Biochemist: The target is the CBS domain-containing protein YhcV from Anaeromyxobacter: MTCDELMTRDVLSVRPLERVDAVARRMRDENLGFAPVCTDDGRPVGAVTDRDIALRVCAEDRRAGRTHVEEIMTRELLTCRAEDDVRSAEERMEGRRKHRILVLDREGRLAGVISLADLAAREDAARAMQTIRRVVERERRT

The starting minibinder is: SKKKKKKKEKKLKKFLKELRELIELFKEINPDKKEEGEELEKKLDKLESAGIQNMDAYREIFVKLAEIFFN

Structural biologist: All structures and effects on binding here are computed by a model rather than measured.

Biochemist: What does F15N/F62Q do to the binder?

Structural biologist: It comes out far behind the start in the prediction. Binder F15 lies against target A125 and M129, and F62 against target A120, A128, M129 and I132. With both rings replaced by amides, no reliable bound structure emerges, probably because polar groups suit this nonpolar patch poorly.

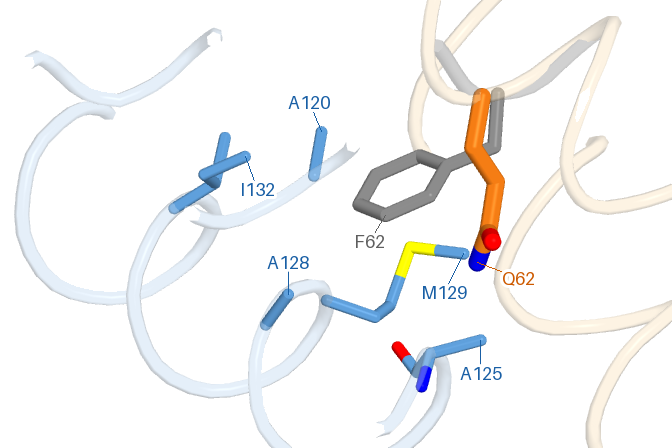
F62Q laid onto the earlier design's pose, with the old side chain gray, the new one orange, and target A120, A125, A128, M129 and I132 blue. Only one of the repeated predictions is pictured each time, with dashes for its possible hydrogen bonds; the discussion ignores those that don't recur across predictions.

Biochemist: And R59L/V63M?

Structural biologist: That is predicted to be strongly deleterious. Binder R59 hydrogen-bonds to the backbone of target A120, A121 and E123, while binder V63 rests on those alanines. Leucine cannot make such bonds and methionine needs more room, but the variant's placement is too uncertain to say which matters.

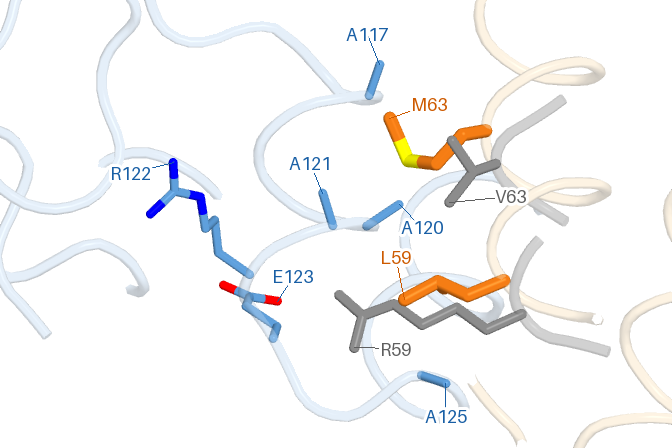
R59L/V63M beside target A120, A121, E123 and A125.

Biochemist: What about V63I alone?

Structural biologist: It is predicted to be neutral, so the start remains the running best. Isoleucine keeps target A121 but loses A120, as does the hydrogen bonding of binder R59. The extra carbon seems tolerated without adding anything.

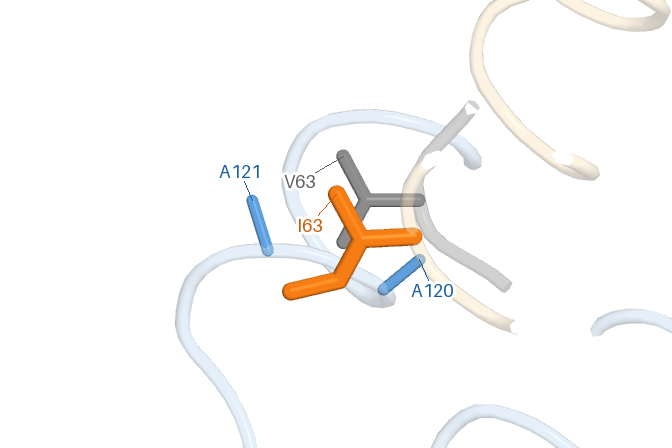
V63I with target A120 and A121.

Biochemist: How does F15L/L25K fare?

Structural biologist: It is computed to be very unfavorable, with no dependable pose. Leucine offers target A125 and M129 less surface than the ring, and lysine puts a positive charge where binder L25 meets target V136 and R140. Lost packing or repulsion could be responsible.

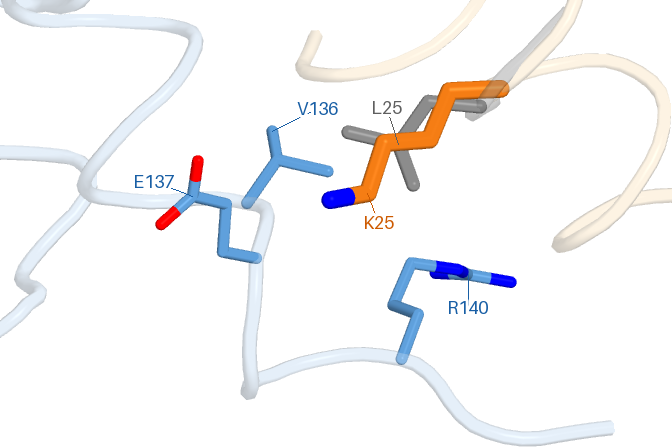
L25K near target V136, E137 and R140.

Biochemist: And E41H/F70Y?

Structural biologist: The pair comes out about level in the prediction and is not kept. Binder position 41, on the second helix, has no lasting target contact either way. In the binder's terminal loop, Y70 retains the ring's contacts with target H99, L116 and V136 but loses I132, while binder L22 picks up target V136.

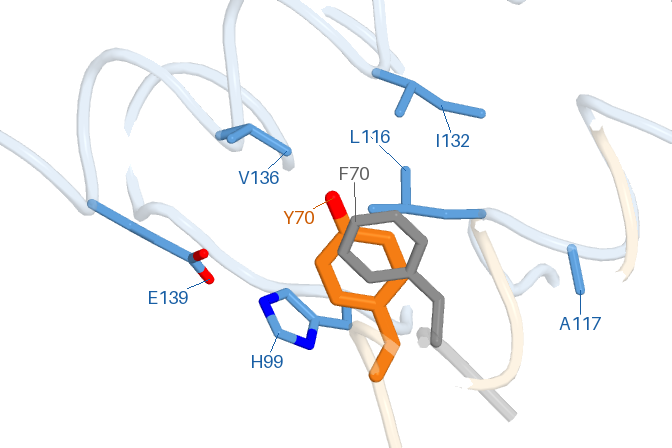
F70Y among target H99, L116, I132 and V136.

Biochemist: What happens with F62L?

Structural biologist: It comes out ahead in the prediction and becomes the running best. From the binder's third helix, leucine still covers target A120, M129 and I132, giving up A128. Binder M55 now meets target A125, and binder R59 leans on target A121, so the smaller side chain may let this helix settle better.

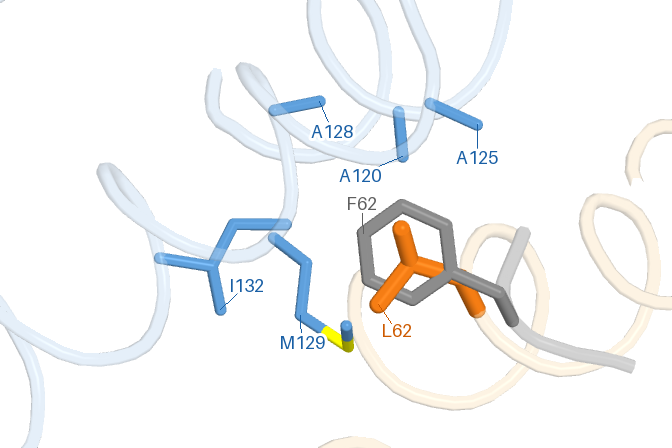
F62L facing target A120, A128, M129 and I132.

Biochemist: With L62 in place, what about L25M/N71K?

Structural biologist: The predicted effect is neutral, and neither change stays. Methionine trades target V136 for E137 and keeps R140. The binder's last residue merely swaps a glancing contact with target R100 for one with target D50, and binder F70 loses target V136 while gaining A117.

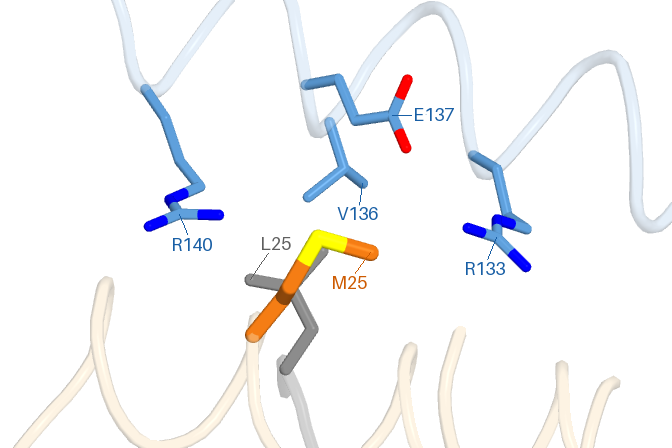
L25M alongside target R133, V136, E137 and R140.

Biochemist: And L22M/R59S?

Structural biologist: This variant falls far behind in the prediction and cannot be placed reliably. Serine is probably too short to reproduce the bonds from binder R59 to the backbone of target A120 and E123. However, replacing binder L22, which sits against target R133, may contribute.

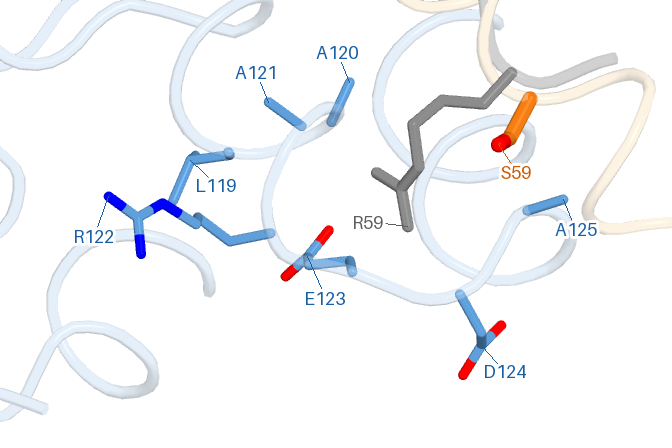
R59S beside target A120, A121, E123 and A125.

Biochemist: What does A66V/F70Y do?

Structural biologist: It is predicted to be beneficial, and both changes join the running best. Binder A66 reaches only target A117, whereas valine also reaches L116 and I132. Binder Y70 keeps the ring's packing and hydrogen-bonds to target E139, though a backbone bond to target R100 disappears. Fuller nonpolar packing and the new hydroxyl could each help.

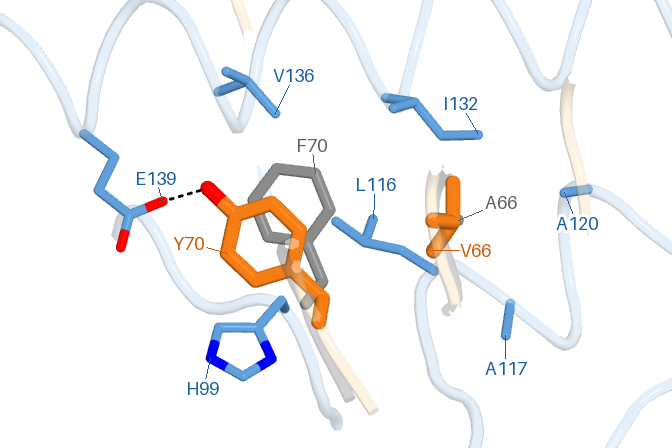
A66V/F70Y with target H99, L116, A117, I132 and E139.

Biochemist: How about F15K alone?

Structural biologist: It is computed to be highly unfavorable, leaving no trustworthy bound arrangement. This single change shows that binder position 15 matters in its own right. A flexible, charged side chain is presumably a poor substitute for a ring covering target A125 and M129.

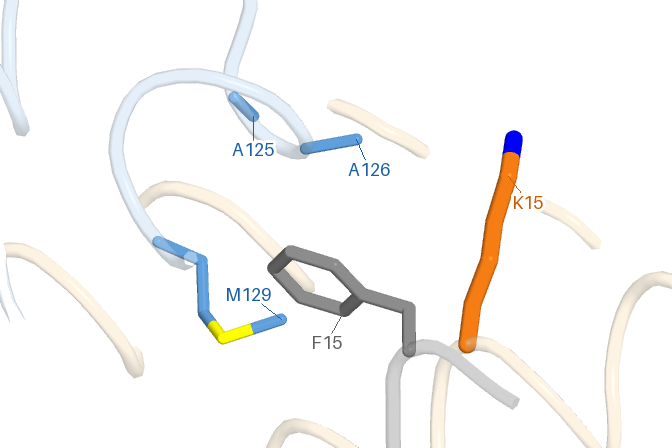
F15K near target A125, A126 and M129.

Biochemist: And L25I/L62I?

Structural biologist: The prediction puts it far behind. Binder I25 keeps target V136 and R140, while I62 exchanges target A120 for A128. Elsewhere, the salt bridge to target R133 passes from binder E21 to E18, and binder F26 loses target I132 and V136, although binder L22 and D56 gain contacts. Isoleucine branches closer to the backbone, which may disturb the fit at either site.

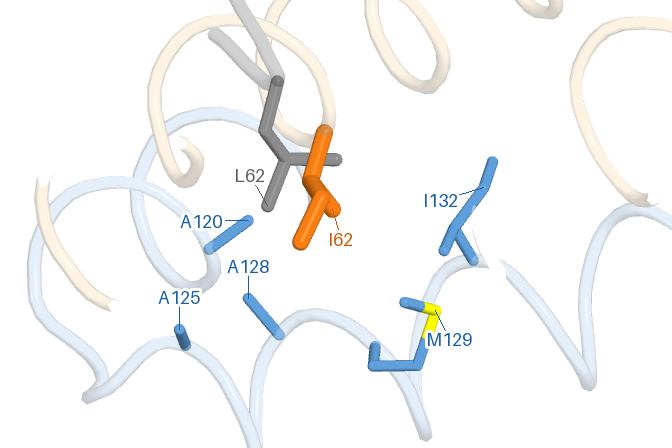
L62I facing target A120, A128, M129 and I132.

Biochemist: What about E18A/L22V?

Structural biologist: That is predicted to be deleterious. Both binder positions still touch target M129, and V22 still meets target R133, so the contacts do not explain the drop. The shorter side chains may simply pack less fully.

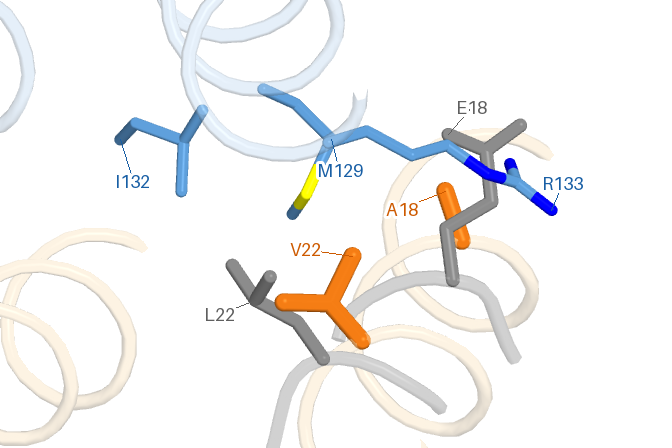
E18A/L22V with target M129, I132 and R133.

Biochemist: How does E21D/R59L compare?

Structural biologist: It comes out far behind in the prediction, without a credible pose. Aspartate shortens the side chain that forms a salt bridge with target R133, and leucine cannot bond to the backbone of target A120, A121 and E123. Replacing binder R59 repeatedly accompanies a large loss, though always alongside another change.

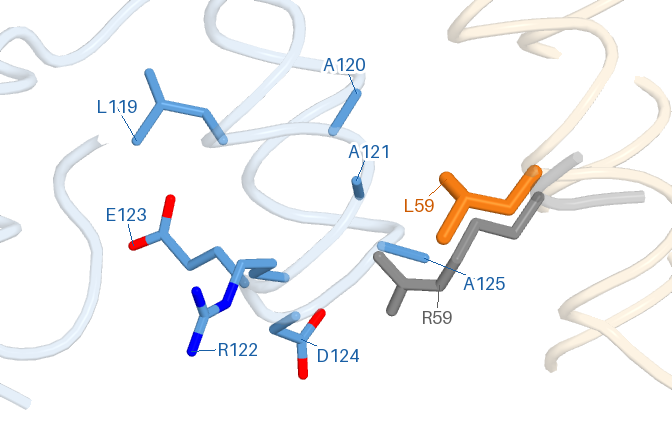
R59L beside target A120, A121, E123 and A125.

Biochemist: And E28L/L62I?

Structural biologist: This pair is computed to be strongly unfavorable, and its position on the target is unresolved. Leucine cannot replace the salt bridge from binder E28 to target R140, and isoleucine alters the shape presented to target A120, M129 and I132. Both variants containing L62I fare badly, but neither isolates it.

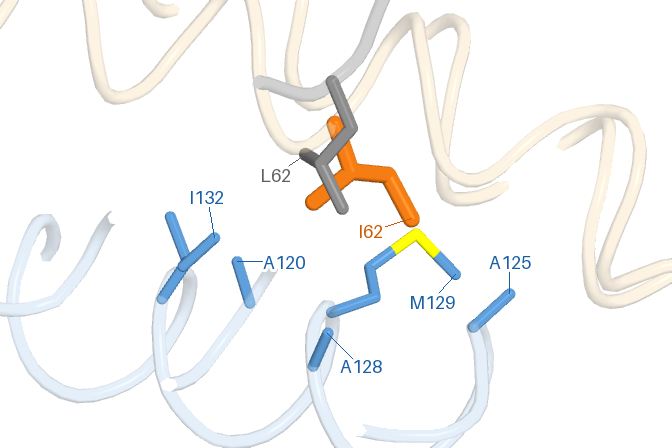
L62I among target A120, A125, A128, M129 and I132.

Biochemist: What does D56E do?

Structural biologist: It is predicted to be neutral and is not retained. Binder D56 has no persistent partner, and the longer glutamate only grazes target A125, consistent with a position at the rim.

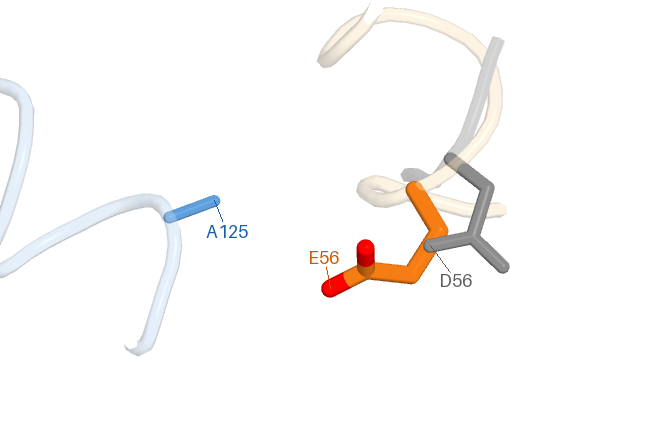
D56E near target A125.

Biochemist: What about F26I/Y70F?

Structural biologist: It comes out roughly even in the prediction, so binder F26 and Y70 stay. Isoleucine only brushes target V136, where the ring contacts both I132 and V136. Binder F70 loses the bond to target E139 but adds V135, and binder L22 gains target V136. The hydroxyl therefore looks dispensable, at least in this combination.

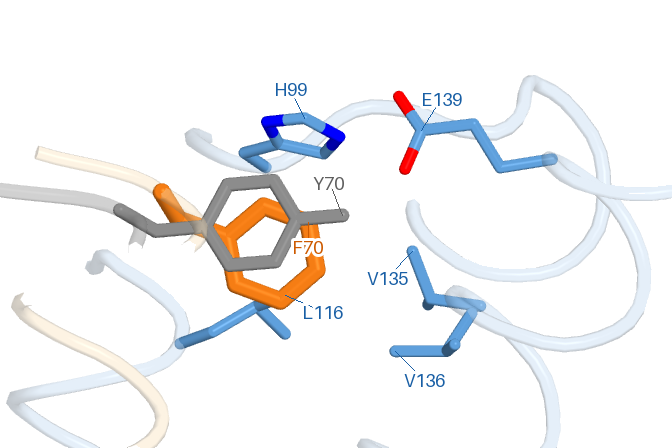
Y70F with target H99, L116, V135, V136 and E139.

Biochemist: And E39K?

Structural biologist: The charge reversal is computed to be neutral and is left out. Neither side chain at this position on the binder's second helix makes steady contact with the target.

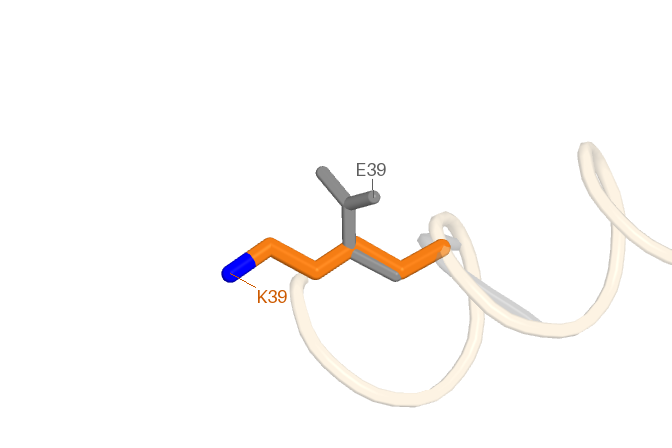
E39K, with no target residue close enough to be drawn.

Biochemist: How does E36A/F69K fare?

Structural biologist: It is computed to be favorable and becomes the running best. Binder F69 has no stable target contact, but lysine forms a salt bridge with target E139. Binder position 36 stays out of the interface. The first helix also repacks: binder L22 takes over target I132 and V136 from binder F26, and binder L25 trades target R140 for E137. The charge pair is a plausible contributor, but the two changes cannot be separated.

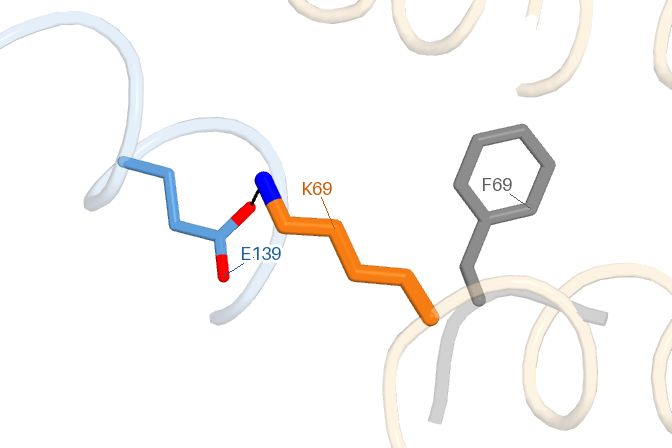
F69K beside target E139.

Biochemist: And F15H/E18W?

Structural biologist: That is predicted to be severely deleterious. Both positions lose target M129: histidine also leaves A125 and meets A126, while tryptophan meets target Q130. Binder L22 loses target I132, and binder Y70 loses target V135. A more polar ring, a bulky neighbor or both may unsettle the nonpolar packing.

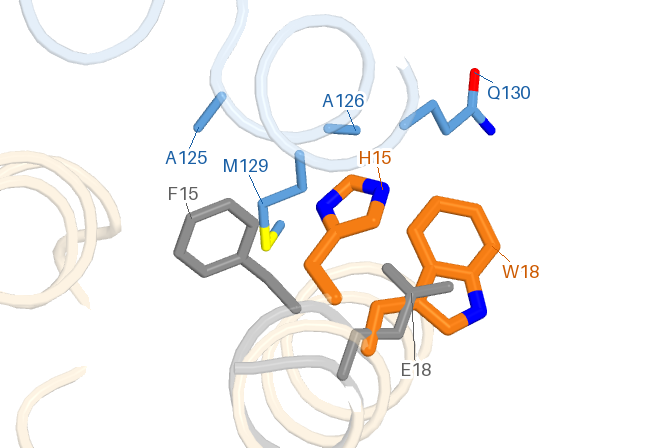
F15H/E18W with target A125, A126, M129 and Q130.

Biochemist: Which design is best overall?

Structural biologist: The one carrying E36A/F62L/A66V/F69K/F70Y, which comes out far ahead of the start in the prediction and has a confidently modelled interface: SKKKKKKKEKKLKKFLKELRELIELFKEINPDKKEAGEELEKKLDKLESAGIQNMDAYREILVKLVEIKYN

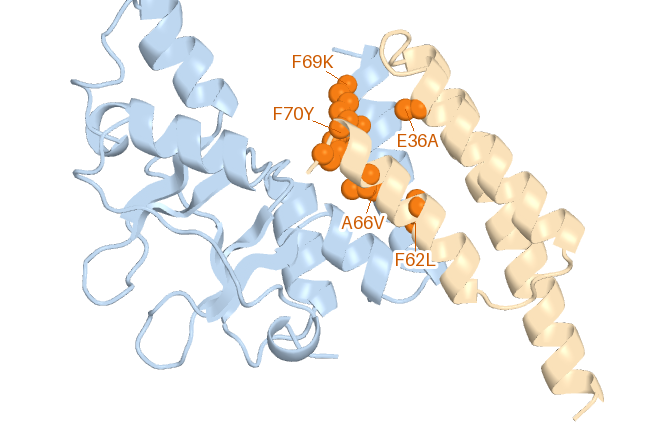
The whole final complex, with the target pale blue, the binder pale orange and side chains that differ from the start as orange spheres.

Biochemist: So what does this target want from a binder?

Structural biologist: The predictions favor well-fitted nonpolar side chains on the binder's first and third helices, covering target L116, A120, A125, M129, I132 and V136. On the binder, that means phenylalanine at 15, leucines at 19, 22 and 25, and leucine in preference to phenylalanine at 62. Valine or isoleucine serves at 63, valine at 66 belongs to a favorable pair, and either phenylalanine or tyrosine appears acceptable at 70.

Around that core, the favored design has binder R59 bonding to the target backbone, binder E21 and E28 pairing with target R133 and R140, and binder K69 pairing with target E139. The evidence for these polar positions comes from combined changes, so their individual worth is uncertain.

The clearest thing to avoid is lysine at binder position 15. With less certainty, the predictions also argue against other replacements there, losing R59, isoleucine or glutamine at 62, lysine at 25, and shortening 18 and 22 together.